User: How does a nanobody grip a mostly helical surface where acidic and basic side chains sit beside hydrophobic ones? The target is urease subunit gamma from Pseudomonadota.

Target: MDLRPFPFPLRQRGELLVDPRVEPRARLARGVKLNHPEAIALITDYVVEGARDGRSVADLMQAGAHVITKDQCMDGIPEMIHDVQVEATFPDGTKLVTVHHPIR

Starting nanobody: QVQLVESGGGLVQPGGSLRLSCAASRSISNAYMIGWYRQAPGKERESVASHYPALNPTYADSVKGRFTISRDNAKNTVYLQMNSLKPEDTAVYYCTTRLEGERTPSWGQGTQVTVSS

Predicted structure:
């Protein structure tokens, strides 16, 4: 087990951290600005959960650009992230969702 | 499974407003998602508004600026405020939520909204 500090070493490799106490949504709820990997993780999770909930690709592409704002991110992060591409499982199959300019 | 009951639908003239309510049989404070969908005759059901905790609410382009999703956790109720209604908004509106422990969303029975002069 890799015991490195949160936030994302195991999640970025597809594994859940053994200490889940720090979660990007929980940080955002406390008013802590997001760093680069946290912003990516939130947008990705939004798309994955939306696909699981049966939302369409077109809906998720559009809505994904409005789930977090630049004021919720550390300076420079919105400009660093041009696109987020997520391969997500929908009820009718696996599809690619691309969120363009996701932080506004 | 949570039971969801929508109310507040009806007949309204173009330009009018309605507020839909969705009463949940269990707490929605920890819901992974709350949302509203609609289905017009002969069309597929489409997402209208969604809220995932800690994230900003999102809206279909066709309703953005006119519709607002909200909730009152104390009343265990989800709302959809619909302003500047158009005939194109005519549909059955469904409340949906996915609670902790549920594999798929729960759905209400729907409430009819008809926008016609």
């Amino acid at each position: 087990m890799d015991l490195r500090p949160f936030p994302f070493p195991l999640r970025q490799r597809g594994e859940l951290l053994v200490d889940p106490r720090v979660e990007p949504r929980a940080r955002l709820a406390r008013g802590v600005k997001l760093n680069h990997p946290e912003a990516i993780a939130l947008i990705t999770d939004y798309v994955v959960e939306g696909a699981r909930d049966g939302r369409s690709v077109a809906d998720l592409m559009q809505a994904g650009a409005h789930v977090i704002t630049k004021d919720q991110c550390m300076d420079g992060i919105p400009e660093m992230i041009h696109d987020v591409q997520v391969e997500a499982t929908f009820p009718d199959g696996t599809k690619l969702v691309t969120v363009h300019h996701p932080i506004r | 499974q949570v039971q969801l009951v929508e109310s507040g639908g009806g007949l309204v003239q173009p330009g009018g407003s309605l507020r839909l309510s969705c009463a949940a049989s269990r707490s929605i404070s920890n819901a992974y998602m709350i949302g509203w969908y609609r289905q017009a005759p002969g069309k597929e059901r489409e997402s209208v508004a969604s809220h995932y905790p800690a994230l900003n609410p999102t809206y279909a382009d066709s309703v953005k600026g006119r519709f607002t999703i909200s909730r009152d956790n104390a009343k265990n109720t989800v709302y959809l405020q619909m302003n500047s209604l158009k005939p194109e908004d005519t549909a059955v509106y469904y409340c949906t939520t996915r609670l902790e422990g549920e594999r798929t969303p729960s759905w209400g029975q729907g409430t009819q909204v008809t926008v016609s002069s």

Model: It must match the charges, cover greasy patches and satisfy the polar groups it buries. All structures here, and all verdicts on binding, are computed rather than measured. Numbering runs sequentially along each chain, not by an antibody scheme.

User: Take Tyr52Lys + Tyr59Phe in the nanobody's CDR2. Tyr52 rests on target Tyr46 and Glu49 and hydrogen-bonds to Asp53; Tyr59 grazes target Gln62.

Model: Predicted binding is sharply reduced, with no reliable placement. Lysine probably cannot replace the ring's packing, despite the nearby acids.

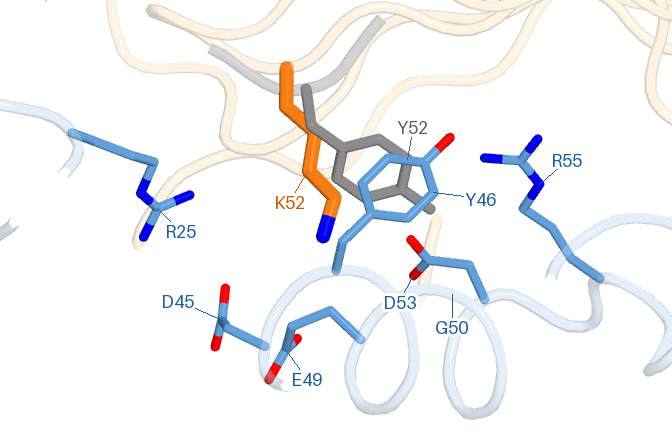
Tyr52Lys near target Tyr46, Glu49 and Asp53, with the old side chain gray, the new orange and target residues blue. Each close-up shows one of several predicted models, with close polar atoms joined by dashes; only those that persist from model to model count as bonds in the text.

User: What about Leu55Phe + Asn56Arg? Leu55 contacts target Leu42, Tyr46 and Val67; Asn56 hydrogen-bonds to target Gln72 and Val67's backbone.

Model: Predicted binding is essentially unchanged, so the starting design stays. Phe55 covers the same hydrophobic patch, while Arg56 trades the hydrogen bonds for contact with target Thr69.

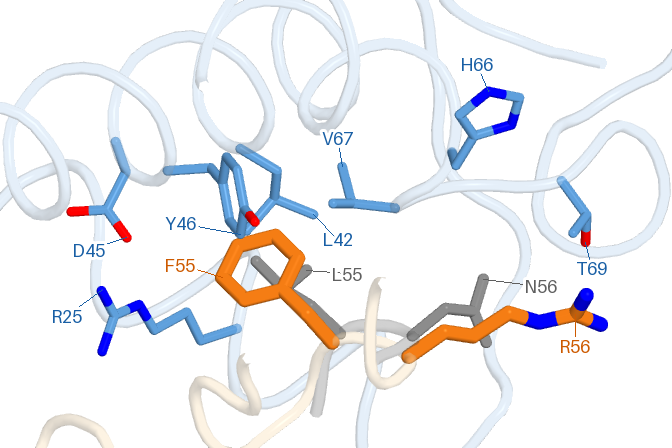
Leu55Phe + Asn56Arg beside target Leu42, Tyr46, Val67 and Thr69.

User: And Pro53Asn + Pro105His? Pro53 brushes target Arg25, and Pro105, in CDR3, lies against target Asp53.

Model: The mutant performs about equally in silico and is not kept. His105 hydrogen-bonds to Asp53 and nanobody Tyr32 gains contacts, but losses at nanobody Met33 and Asp61 may offset this.

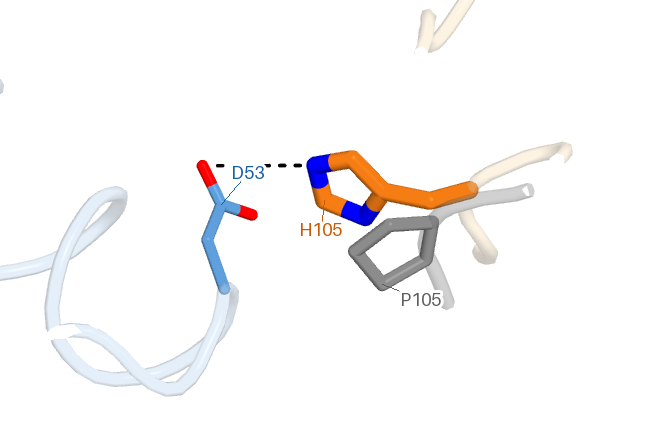
Pro105His beside target Asp53.

User: Tyr52Phe + Leu55Ile alters both residues flanking target Tyr46. What happens?

Model: It is predicted to bind far more weakly, without a dependable pose. Phenylalanine lacks the hydroxyl for target Asp53, and isoleucine branches closer to the backbone; either could matter.

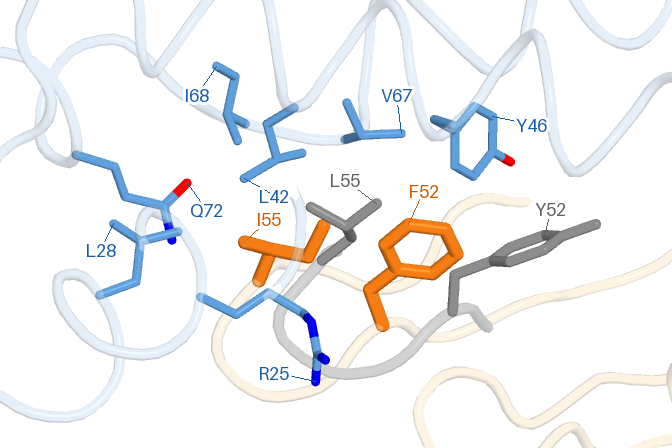
Tyr52Phe + Leu55Ile with target Leu42, Tyr46 and Val67.

User: How about Tyr52Glu + Ala54Pro? Tyr52 has its original contacts, and Ala54 touches only target Arg25.

Model: Predicted binding is improved, making this the best design so far. Glu52 forms a salt bridge with target Arg25, though it sits near the like-charged Asp53. Pro54 reaches target Arg25, Leu28 and Ala29 and may stiffen the loop. Either change could be responsible.

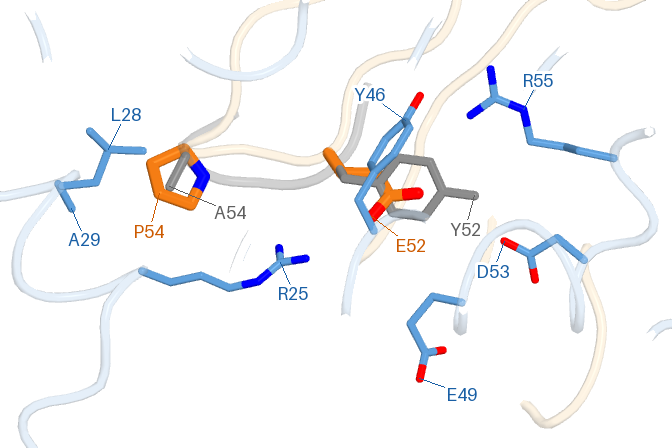
Tyr52Glu + Ala54Pro with target Arg25, Leu28, Ala29 and Asp53.

User: From there, Pro54Trp + Pro57His? Pro54 has those three partners, while Pro57 skims target His66.

Model: The mutant underperforms badly in silico and finds no convincing pose. Tryptophan may be too large, and removing two prolines may loosen CDR2.

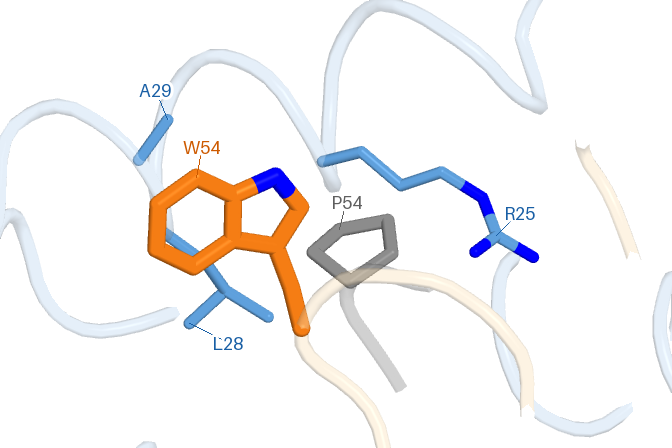
Pro54Trp against target Arg25, Leu28 and Ala29.

User: Consider Ser50Pro + Leu55Ile. Ser50 lightly touches target Tyr46 and Arg55; Leu55 covers the hydrophobic patch.

Model: A much weaker binder is expected, with its placement uncertain. Proline could distort the strand entering CDR2, or isoleucine could fit poorly.

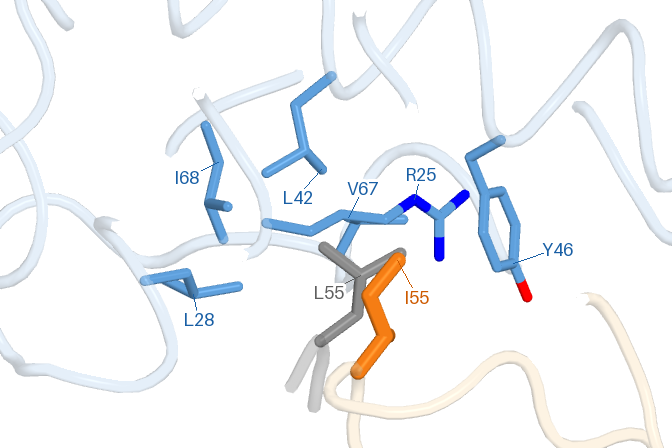
Leu55Ile with target Leu42, Tyr46 and Val67.

User: And Ser50Thr + Leu55Ile, replacing those same two residues?

Model: Predicted binding is reduced, less severely, and again no pose is trustworthy. Isoleucine is common to three weaker mutants, which casts suspicion on it without isolating it.

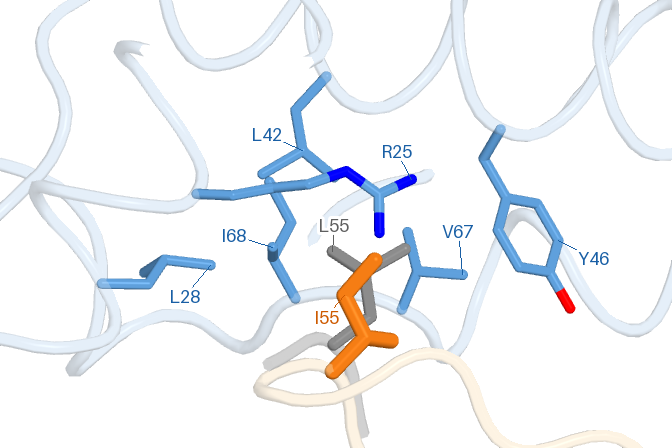
Leu55Ile near target Leu42, Val67 and Ile68.

User: What of Asn56Ser + Thr58Phe? Asn56 bonds to target Val67 and Gln72; Thr58 bonds to target Tyr46 and touches Ala63 and His66.

Model: It is predicted to bind much more weakly, with no settled pose. Since arginine was tolerated at 56, the bulky ring at 58 is the likelier cause.

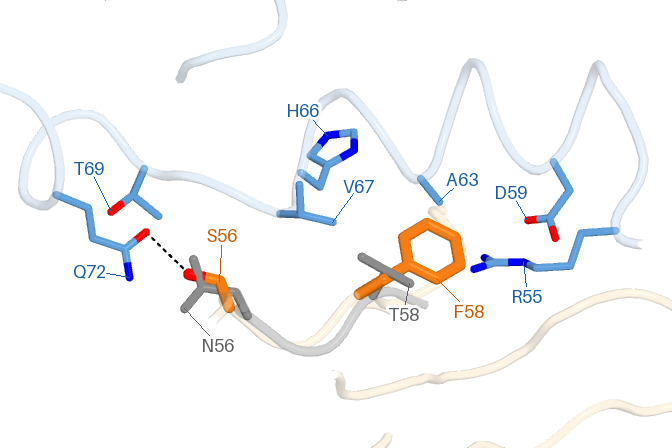
Asn56Ser + Thr58Phe near target Ala63, His66, Val67 and Gln72.

User: Pro54Leu + Pro105Ala replaces the prolines on target Arg25, Leu28 and Ala29 and on target Asp53. How does it fare?

Model: It underperforms in silico. Leu54 misses Leu28 and Ala105 scarcely reaches Asp53. Thinner packing probably outweighs a new salt bridge between nanobody Glu52 and target Arg21.

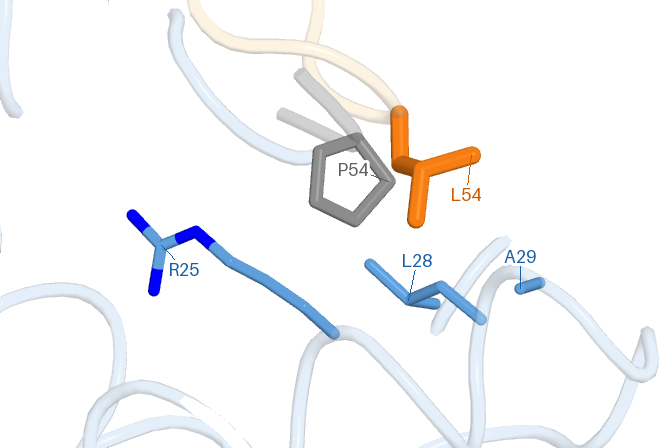
Pro54Leu with target Arg25, Leu28 and Ala29.

User: And Thr58Leu + Arg98Ser? Thr58 sits by target Tyr46, Ala63 and His66; CDR3's Arg98 forms salt bridges with target Glu49 and Asp53.

Model: Predicted binding is greatly reduced, leaving no credible pose. Serine cannot supply those salt bridges, and leucine may crowd its site.

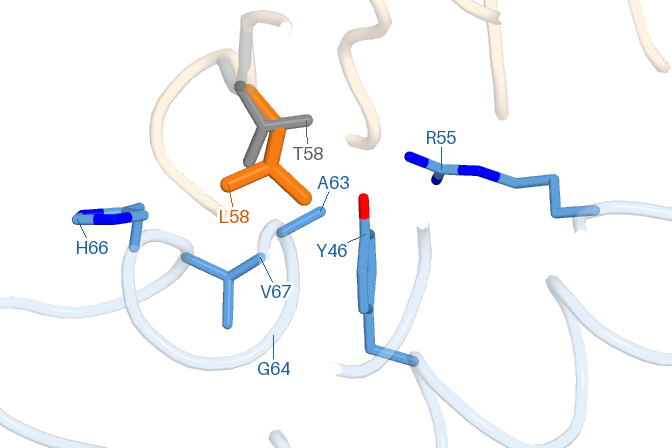
Thr58Leu, laid onto the earlier design's pose, near target Tyr46, Ala63 and His66.

User: What about Asn30Asp + Glu52Tyr? Asn30, in CDR1, has no steady partner; Glu52 pairs with target Arg25 and touches Tyr46.

Model: This mutant is predicted to bind far more tightly and becomes the best design so far. Tyr52 contacts target Tyr46, Glu49, Gly50 and Arg55, and a hydrogen bond to Asp53 replaces the repulsion. Asp30 makes no lasting contact, so tyrosine probably drives the gain, which suggests Pro54 drove the earlier one.

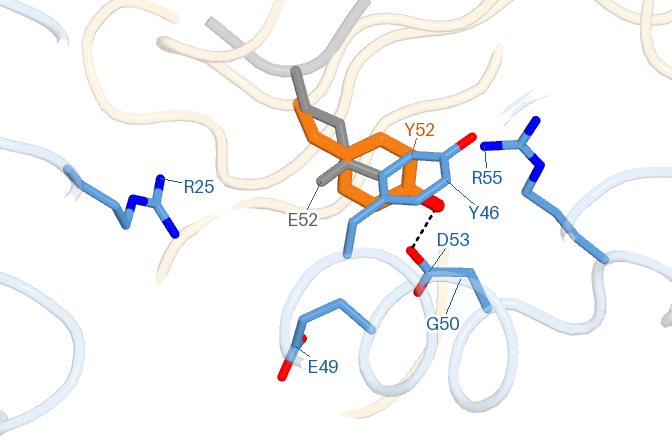
Glu52Tyr among target Tyr46, Glu49, Gly50, Asp53 and Arg55.

User: Then Tyr52Ile + Glu102Arg? Tyr52 has those contacts, and CDR3's Glu102 grazes target Arg52.

Model: Predicted binding is heavily reduced. Ile52 retains only target Tyr46, and Arg102 finds no stable partner. Lost packing and hydrogen bonding at 52 plausibly explain much of it.

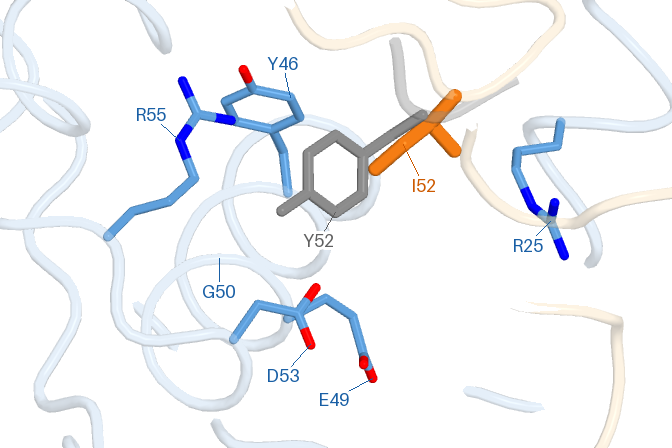
Tyr52Ile with target Tyr46, Glu49 and Asp53.

User: How about Ser50Pro + Asn56Lys? Ser50 now hydrogen-bonds to target Arg55, and Asn56 still bonds to target Val67 and Gln72.

Model: A weaker binder is expected. Pro50 merely touches Arg55, while Lys56 keeps the backbone pairing with Val67 but loses asparagine's side-chain bonds. New hydrogen bonds elsewhere apparently do not compensate.

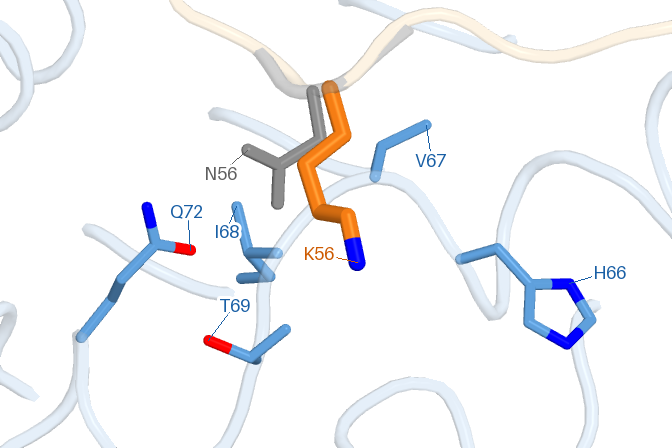
Asn56Lys near target Val67, Thr69 and Gln72.

User: And Tyr52Phe + Thr58Leu? Tyr52 bonds to target Asp53; Thr58 nestles against target Ala63 and His66.

Model: It underperforms by a wide margin in silico, with no reliable pose. Both changes have appeared in other much weaker mutants, so neither can be singled out.

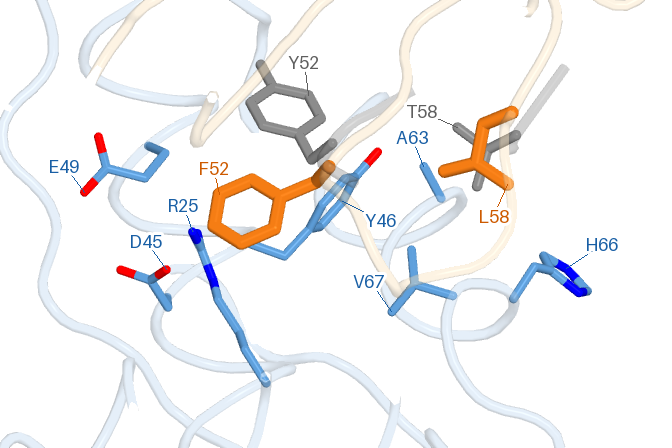
Tyr52Phe + Thr58Leu near target Tyr46, Glu49, Ala63 and His66.

User: What does Thr58Phe + Pro105His do? Thr58 has those same neighbors, and Pro105 rests on target Asp53.

Model: Predicted binding is strongly reduced. Phe58 leaves target His66 for Arg55 and Asp59. His105 bonds to target Asp53, but nanobody Arg98 loses that salt bridge and Asn56 loses target Gln72. Histidine was tolerated earlier, pointing to bulk at 58.

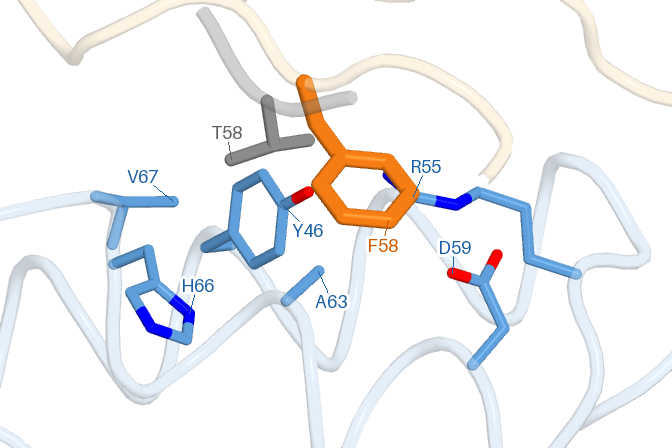
Thr58Phe with target Arg55, Asp59, Ala63 and His66.

User: Consider Tyr32Ala + Pro105Val. CDR1's Tyr32 has no steady contact, and Pro105 touches target Asp53.

Model: It outperforms in silico and is now the best design so far. Val105 still touches Asp53 and Ala32 has no steady partner, so the contacts do not explain the gain.

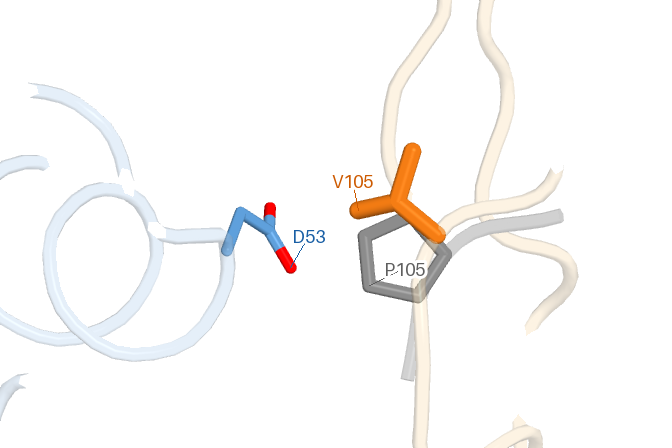
Pro105Val beside target Asp53.

User: What about Tyr52Phe + Pro53Phe? Tyr52 bonds to target Asp53, and Pro53's backbone now bonds to target Arg25.

Model: The mutant is expected to be a far weaker binder. Phe52 stays on target Tyr46 and Glu49, adding Asp45, but both hydrogen bonds vanish and Phe53 makes no lasting contact. Ring packing alone seems insufficient.

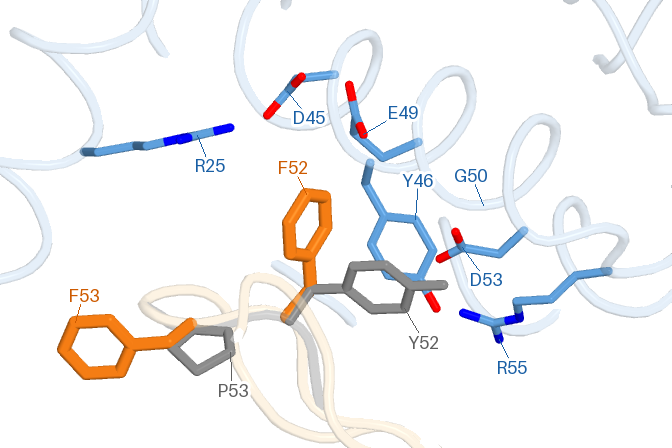
Tyr52Phe + Pro53Phe near target Arg25, Tyr46, Glu49 and Asp53.

User: And Pro54Ala + Val105Pro? Pro54 spans target Arg25, Leu28 and Ala29; Val105 touches target Asp53.

Model: Predicted binding is much reduced. Ala54 reaches only Arg25, Pro105 hardly meets Asp53, and nanobody Leu55 loses target Ile68. This fits Pro54 seating the loop, though both reversions may contribute.

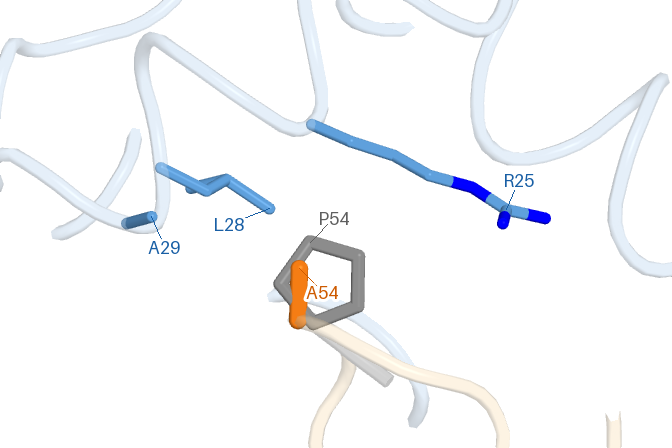
Pro54Ala with target Arg25, Leu28 and Ala29.

User: Which design is best overall?

Model: The one carrying Asn30Asp + Tyr32Ala + Ala54Pro + Pro105Val. It is predicted to bind far more tightly than the start, with a confidently modelled interface.

Final nanobody: QVQLVESGGGLVQPGGSLRLSCAASRSISDAAMIGWYRQAPGKERESVASHYPPLNPTYADSVKGRFTISRDNAKNTVYLQMNSLKPEDTAVYYCTTRLEGERTVSWGQGTQVTVSS

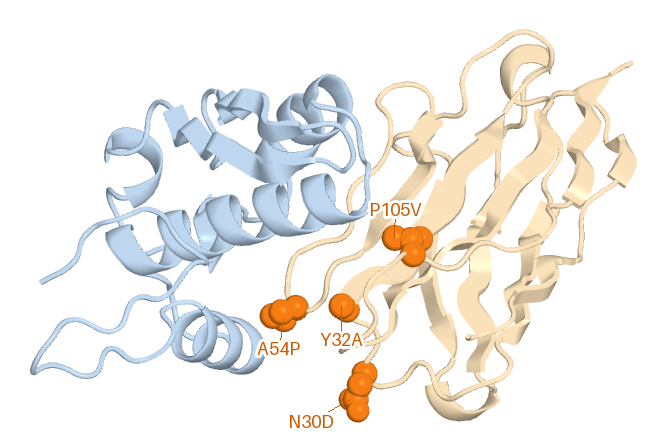
The final complex, with the target pale blue, the nanobody pale orange and side chains differing from the start as orange spheres.

User: So what does this target want from a binder?

Model: The predictions favor an interface carried by CDR2. Tyr52 lays its ring on target Tyr46 and Glu49 and offers its hydroxyl to Asp53. Compact Pro54 fits target Arg25, Leu28 and Ala29, and Leu55 covers target Leu42, Tyr46, Val67 and Ile68. Small or polar residues complete the fit: Ser50 for target Arg55, Asn56 for Val67 and Gln72, and Thr58 for Ala63 and His66. In CDR3, they favor a positive Arg98 for target Glu49 and Asp53, with Val105 alongside.

They disfavor replacing Tyr52 or Pro54, proline at 50, isoleucine at 55 and large hydrophobic residues at 58. Because every mutant pairs two changes, each preference remains an inference.